A nanobody against the KTSC domain of Methanosphaera stadtmanae

The site on this KTSC domain-containing protein from Methanosphaera stadtmanae poses a problem of mixed chemistry. Its helices expose aromatic and small aliphatic side chains next to lysines and a serine-rich loop, so a binder has to cover a greasy patch while accommodating the charges and hydrogen-bonding groups around it.

The target is: MDRIPVESSYINSVGYDIHSSTLEIEFKPDYVVFDYLNVPYSVYVAFMNSSSLGKFFHKYIKHHYQDVQII

The starting nanobody is: EVQLVESGGGLVQPGGSLRLSCAASGFTDNDYLIAWFRQAPGKEREGVSGILPEFNVIYYADSVKGRFTISSDNAKNTVYLQMNSLRPEDTAVYYCARPSNRLTFTLEPADMAYWGKGTLVTVSS

Predicted complex (target, then binder):
Amino acid sequence: MDRIPVESSYINSVGYDIHSSTLEIEFKPDYVVFDYLNVPYSVYVAFMNSSSLGKFFHKYIKHHYQDVQII
Amino acid sequence: EVQLVESGGGLVQPGGSLRLSCAASGFTDNDYLIAWFRQAPGKEREGVSGILPEFNVIYYADSVKGRFTISSDNAKNTVYLQMNSLRPEDTAVYYCARPSNRLTFTLEPADMAYWGKGTLVTVSS
Repeated sequence: MDRIPVESSYINSVGYDIHSSTLEIEFKPDYVVFDYLNVPYSVYVAFMNSSSLGKFFHKYIKHHYQDVQII
Repeated sequence: EVQLVESGGGLVQPGGSLRLSCAASGFTDNDYLIAWFRQAPGKEREGVSGILPEFNVIYYADSVKGRFTISSDNAKNTVYLQMNSLRPEDTAVYYCARPSNRLTFTLEPADMAYWGKGTLVTVSS
């Protein structure tokens, strides 16, 4: 999955696959990568447009969707 | 209890401006979408604009983009809709609404759980 770089102290890059509804996040500082499953497109759009990616992730994504570490 | 109270409706000439307010009570978190809807006579309720106040995520319907501006004052638990360049087709009862779920980021009436009573906006031709 292609990811785009983002400006965050906590998140390095974000990708989204519309066919599988999978949100992929690479985290700082260890560059671990997680997939978040069945994330609606509207959540991804809100995430990418939020004023704080790290705070949004913790409030709306973490523990709200099944996750799988891939790296 | 969750309550939403709209104000600021009235009669205005085409090209004029109004500012609507949605005062919220019964919850303290700014992590819910707060949305404006409108319903013209004989029409279905439609989404106009929405804001996620904590993260400043903002939505506009295409029909109002560039003319309407949504904002929030989190200290007052109030969301505003500044309506400029008003047209006769903007005539409607305007409602503010909030979903029951923090994960709702769409402007669909069916996703809303709490509604204000509405405030009438009339743009005379």

Residues are numbered sequentially along each chain, without an antibody numbering scheme. All structures, and every verdict on whether binding goes up, down or nowhere, come from computation rather than measurement. Each trial is compared with the parent, the best design up to that point.

In the starting model, the nanobody's L52 and F55 in CDR2 and R102, L103 and F105 in CDR3 gather around target Y60. Binder D31 in CDR1 and E54 in CDR2 form salt bridges with target K59, and binder V57 lies against target A46 and S50.

Under F105W, the first trial, the interface is predicted to become far weaker. The parent's phenylalanine rests on target S42, V43, A46, F56 and Y60, whereas the tryptophan variant finds no reliable docking position. Both side chains are aromatic, so the likely difficulty is fitting the larger indole against these helical residues.

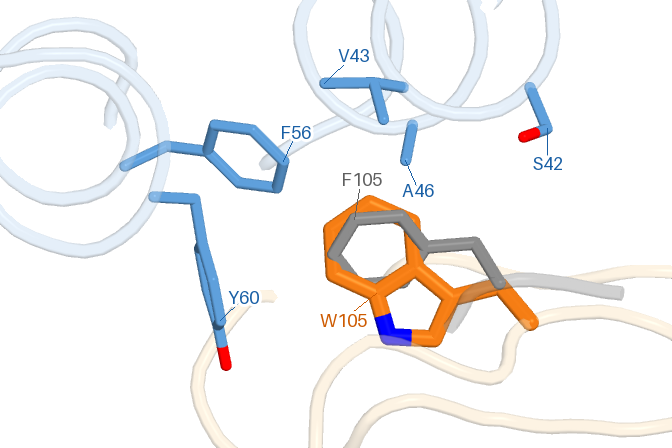
F105W beside target S42, V43, A46, F56 and Y60, with the old side chain gray, the new one orange and the target's residues blue. The close-ups each come from a single predicted structure, whose polar contacts are dashed; a bond that most other predictions lack is treated as absent in the text.

For the L52F+F105L variant, predicted affinity falls sharply. A ring replaces the leucine that lies on target Y60, a leucine replaces the ring at 105, and the model no longer settles on a complex. Either substitution could be responsible.

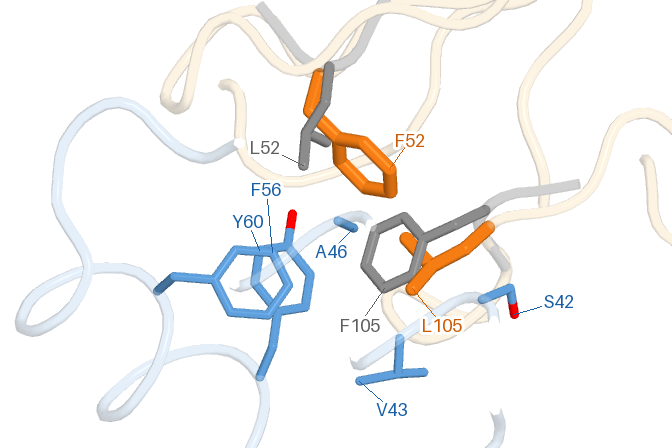
L52F and F105L with target S42, V43, A46, F56 and Y60.

With D31G+F105I, the nanobody is expected to bind much worse. Glycine removes the carboxylate that pairs with target K59, and isoleucine puts a short, branched group where a flat ring met the helices. No dependable pose emerges, and this trial cannot separate the two effects.

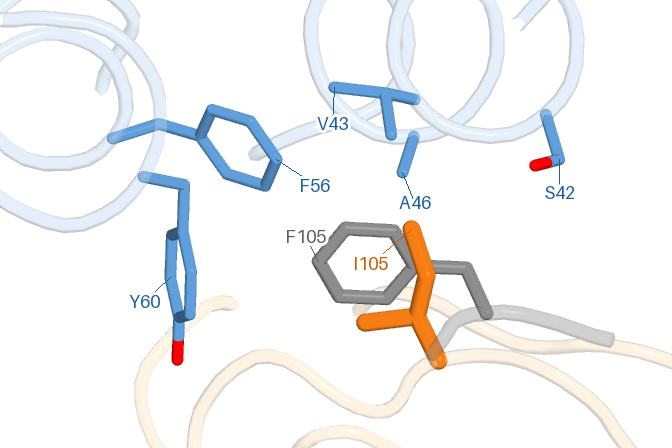
F105I with target S42, V43, A46, F56 and Y60.

The L33F variant binds better in the prediction and becomes the parent. Neither leucine nor phenylalanine at this CDR1 position keeps contact with the target. Elsewhere, binder Y59 now touches target V45 and hydrogen bonds to the backbone of target A46, while binder F105 loses target S42. The ring may act indirectly, by adjusting how the loops sit.

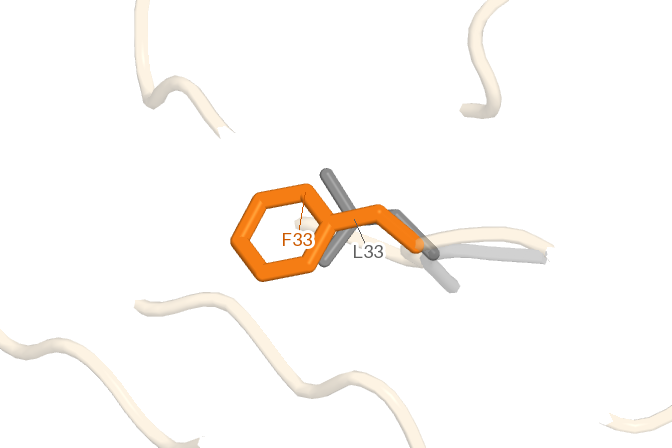
L33F, with no target residue near enough to be drawn.

Computed binding after F55S+Y59L is worse than the parent's. Binder F55 lies against target S50, K55, F56, K59 and Y60; serine gives up that packing, although the backbone hydrogen bonds with target S51 survive. Leucine at binder 59 loses the contacts with target V45 and A46. Binder D31 gains a hydrogen bond to target Y60, apparently too little to compensate.

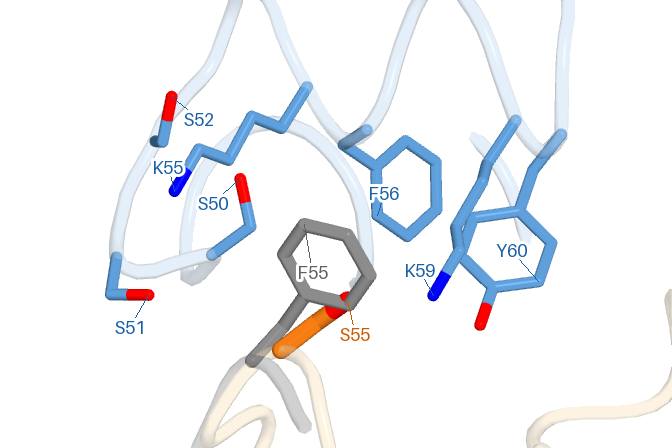
F55S with target S50, S51, S52, K55, F56, K59 and Y60.

Under L52I+F55G, the modelled interface becomes far weaker, with no convincing placement of the nanobody. Isoleucine moves the branch point of a side chain that meets target Y60, and glycine removes the neighbouring ring while loosening the backbone. Either could unsettle CDR2.

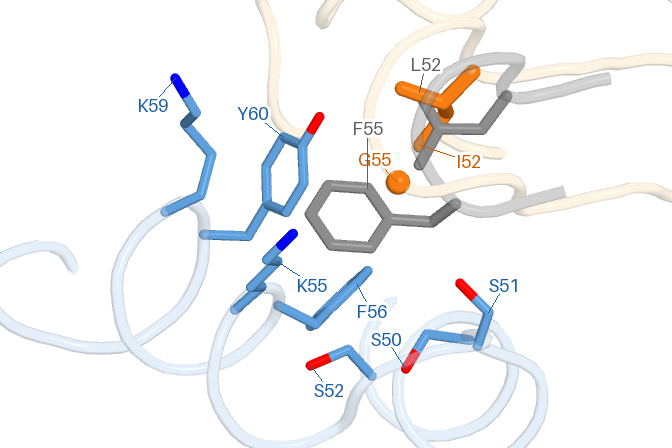
L52I and F55G with target S50, S51, S52, K55, F56, K59 and Y60.

For F55L+T104V, predicted affinity rises, and both substitutions are carried forward. Leucine keeps the backbone hydrogen bonds with target S51 and still covers target K55, F56 and Y60, though no longer S50 or K59. Binder 104 has no lasting target contact as threonine or valine. Position 55 evidently needs no aromatic ring, but the gain cannot be assigned to either substitution alone.

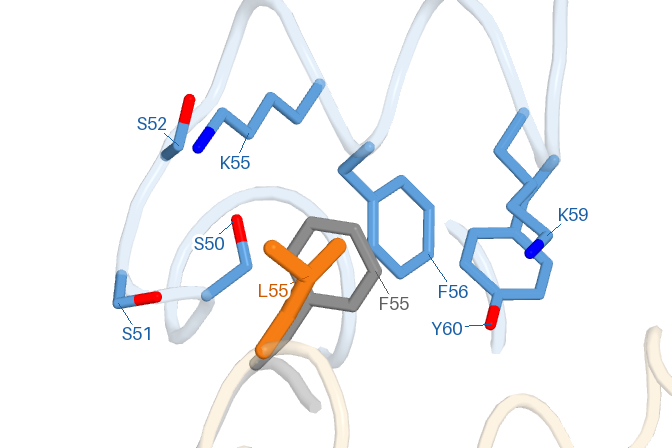
F55L with target S50, S51, S52, K55, F56, K59 and Y60.

With L52F on its own, the nanobody is expected to bind far worse. The leucine's contact with target Y60 gives way to a complex that cannot be placed with confidence, suggesting that a phenyl ring fits poorly here. This substitution might therefore account for the L52F+F105L result by itself.

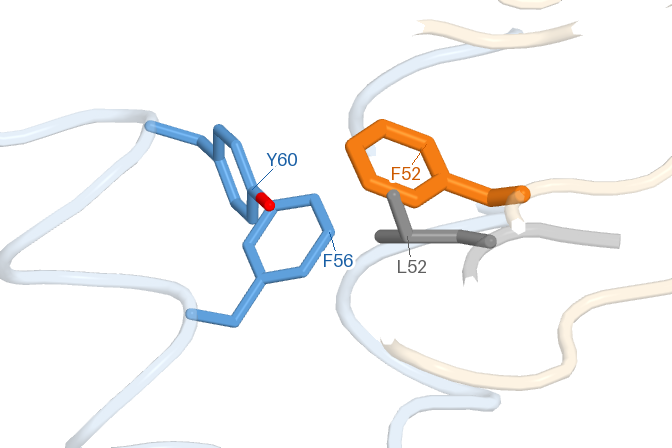
L52F with target F56 and Y60.

The L103W variant is predicted to bind about equally well, and the parent stays. Tryptophan lies on target Y60 and H64, as leucine does, and adds a hydrogen bond to the backbone of Y60. This part of the site seems to have room for bulk without rewarding it.

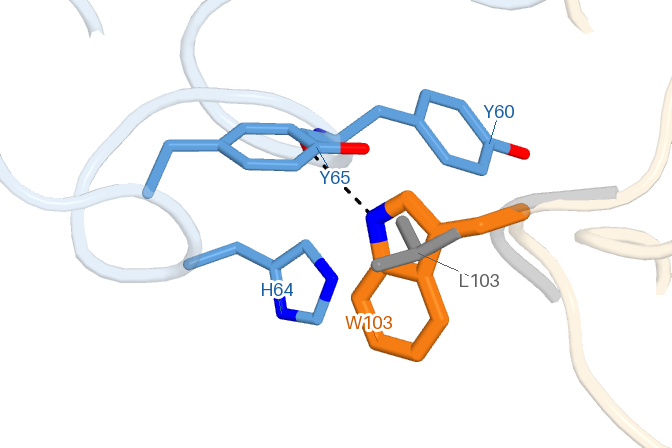
L103W with target Y60, H64 and Y65.

Computed binding after R102N is on par with the parent's, so arginine is kept. In this parent it only grazes target K59, Y60 and H64, while the shorter, neutral asparagine settles against Y60. The positive charge appears dispensable.

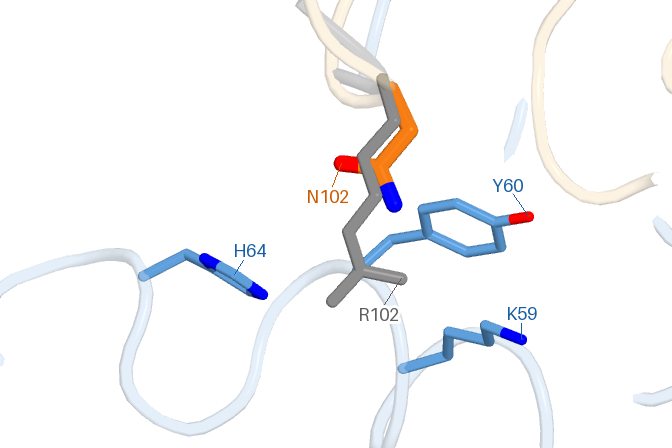
R102N with target K59, Y60 and H64.

Under D31I+L55W, the predicted interface becomes far weaker, and no reliable pose remains. Isoleucine cannot form the aspartate's salt bridge with target K59, and tryptophan needs much more space than leucine beside target K55, F56 and Y60. Crowding is plausible, but neither substitution is isolated.

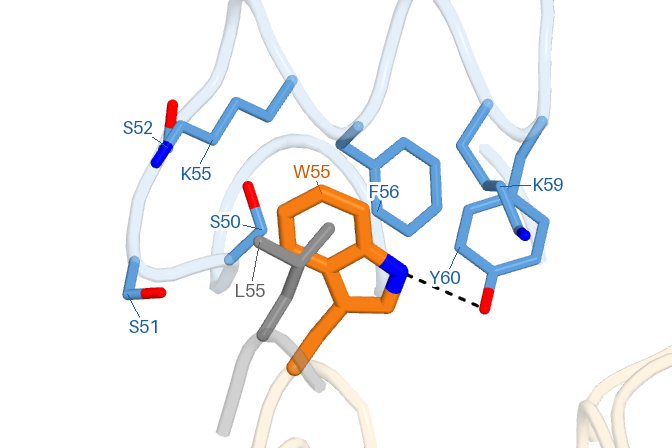
L55W with target S50, S51, S52, K55, F56, K59 and Y60.

For R102D+T106Q, modelled affinity falls. Aspartate packs against target Y60, and glutamine makes fuller contact with target S42 than the threonine, which only brushes it. These contacts do not explain the loss. Placing a polar or charged group against the target may cost more in shed water than it returns.

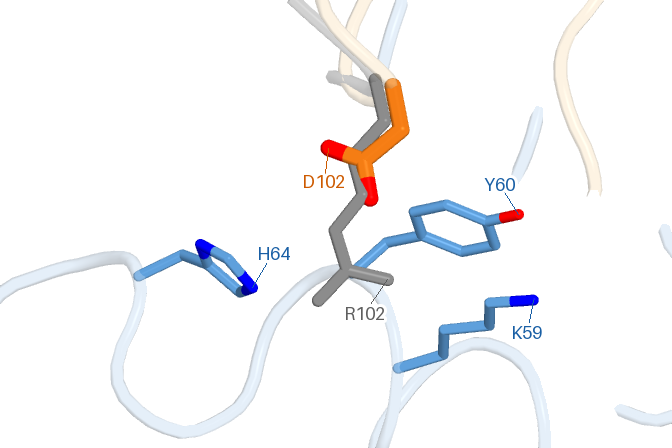
R102D with target K59, Y60 and H64.

With F105P, the nanobody is expected to bind far worse and has no trustworthy docked position. Proline cannot reach across target V43, A46, F56 and Y60 as phenylalanine does, and it constrains the CDR3 backbone. Together with the tryptophan result, this suggests a need for a particular size and shape.

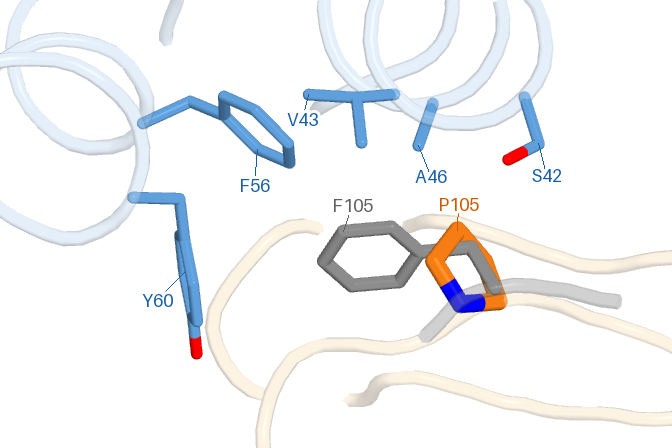
F105P, laid onto the earlier design's pose, with target S42, V43, A46, F56 and Y60.

The L52A+T106N variant binds far worse in the prediction. Alanine no longer reaches target Y60, while asparagine, like threonine, merely skims target S42. Contacts also shift nearby: binder V57 trades target N49 for F56, binder Y59 hydrogen bonds to the backbone of target S42, and binder F105 loses target V43. A gap left by the leucine could explain the rearrangement, though T106N may contribute.

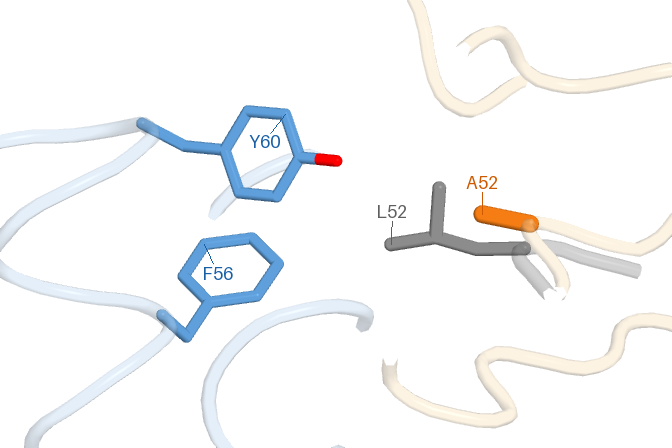
L52A with target F56 and Y60.

Computed binding after D31S matches the parent's, and aspartate stays. Serine loses the packing and salt bridge with target K59 but keeps the backbone hydrogen bond to target Y60. The ion pair seems to add little, as is common where water competes for both charges.

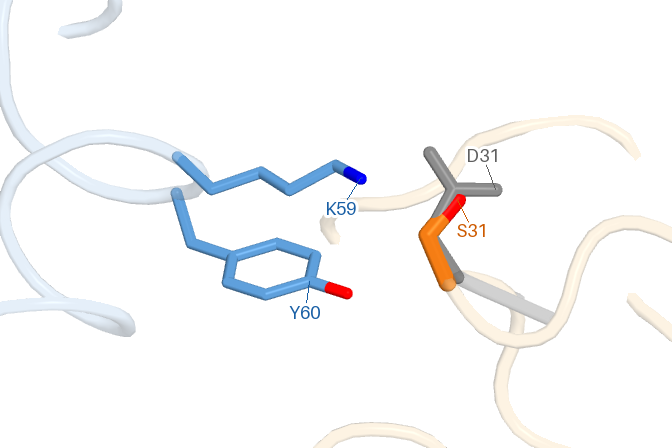
D31S with target K59 and Y60.

Under D31Q+V57W, the interface is predicted to become far weaker, and the model finds no settled complex. Glutamine lengthens and neutralizes the side chain facing target K59, and tryptophan replaces a compact valine lying on target A46, N49 and S50. Since D31S tolerates the loss of charge, added bulk at one or both positions is the likelier cause.

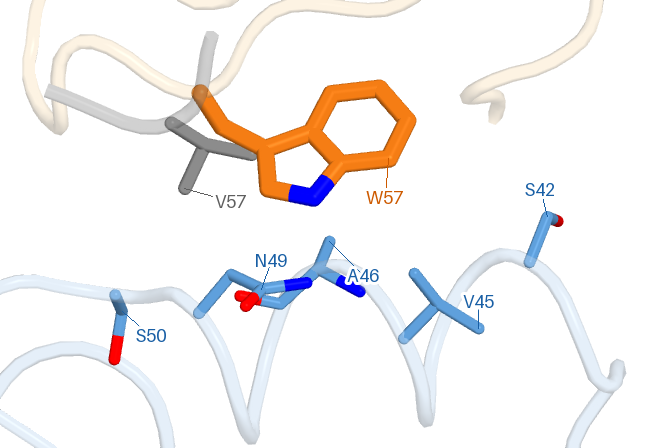
V57W with target S42, V45, A46, N49 and S50.

For D31G+L55M, predicted affinity stays level, and the parent is unchanged. Glycine loses target K59 but retains the backbone hydrogen bond to target Y60. Flexible, nonpolar methionine preserves the leucine's contacts and also reaches target S50. Glycine's acceptability here points toward F105I as the trouble in D31G+F105I, although the parents differ.

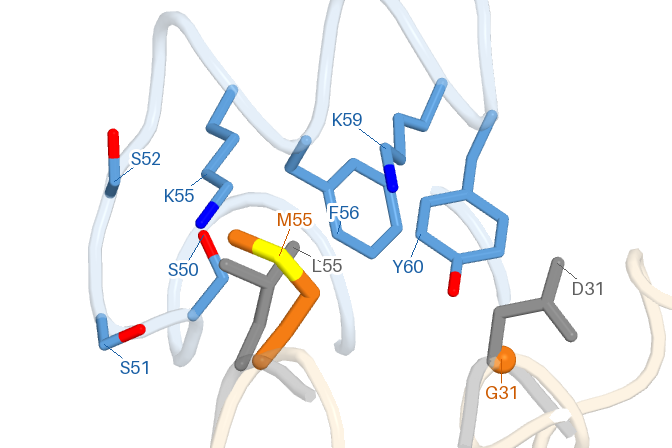
D31G and L55M with target S50, S51, S52, K55, F56, K59 and Y60.

With N56G+F105Y, the nanobody is expected to bind much worse, and its placement becomes unreliable. Binder N56 only lightly touches target N49 and S51, but glycine could loosen CDR2. Tyrosine adds a hydroxyl to the ring facing target V43, A46, F56 and Y60, where it may lack room or a partner. Either could be the cause.

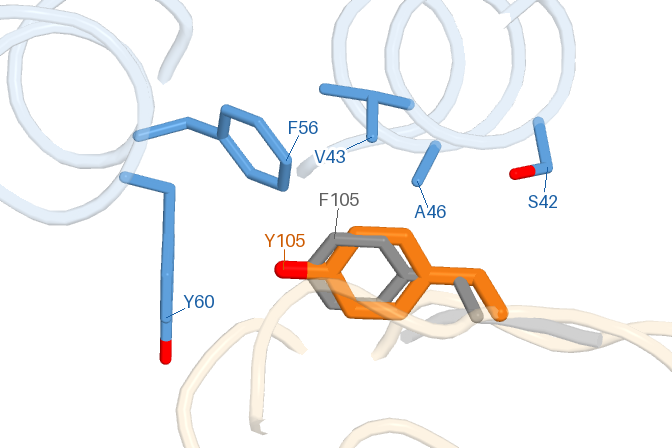
F105Y with target S42, V43, A46, F56 and Y60.

The Y59S+A113G variant is predicted to bind better and becomes the parent. Serine gives up the tyrosine's contact with target V45 and its hydrogen bond to the A46 backbone, and binder V57 loses target N49. Position 113 in CDR3 stays clear of the target as alanine or glycine. The contacts do not explain the gain, but they suggest that binder Y59 is dispensable.

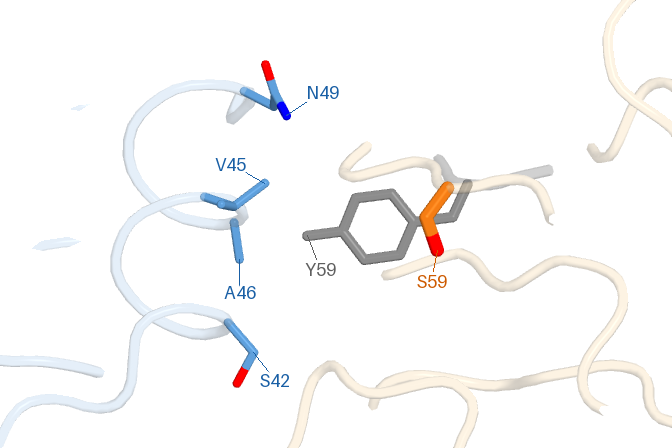
Y59S with target S42, V45, A46 and N49.

The best design overall carries L33F+F55L+Y59S+T104V+A113G. It is predicted to bind far better than the starting nanobody, with moderate confidence in the modelled interface.

Its sequence is: EVQLVESGGGLVQPGGSLRLSCAASGFTDNDYFIAWFRQAPGKEREGVSGILPELNVISYADSVKGRFTISSDNAKNTVYLQMNSLRPEDTAVYYCARPSNRLVFTLEPADMGYWGKGTLVTVSS

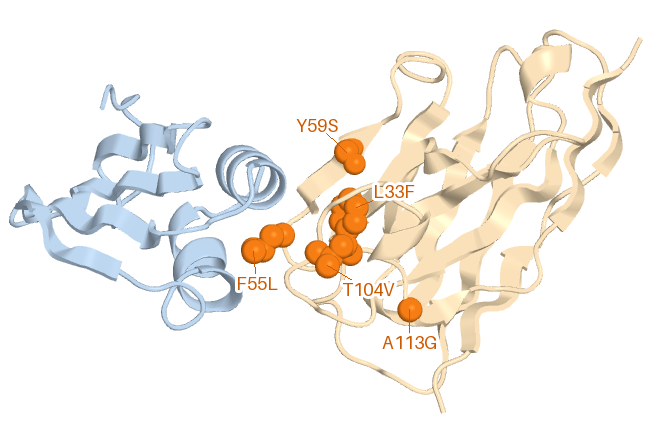
The whole final complex, with the target pale blue, the binder pale orange and side chains that differ from the start as orange spheres.

For this target, the predictions favor a closely fitted nonpolar cover over its F56 and Y60. That means phenylalanine at binder 105, which also reaches target V43 and A46, and leucine at binder 52. Every variant altering either position fares far worse, with F105W, F105P and L52F doing so on their own. Binder 55 suits a medium-sized hydrophobe such as leucine or methionine, with its backbone hydrogen bonded to target S51, and a compact valine serves at binder 57.

The rim appears more forgiving. Binder 31 accepts aspartate, serine or glycine, 102 arginine or asparagine, and 103 leucine or tryptophan. Binder E54 keeps its salt bridge with target K59, but its importance is untested. The predictions also favor retaining binder F33, S59, V104 and G113, though none steadily touches the target and only F33 is tested alone. On the weaker evidence of paired substitutions, they argue against tryptophan at binder 55 or 57, serine or glycine at 55, and isoleucine or glutamine at 31.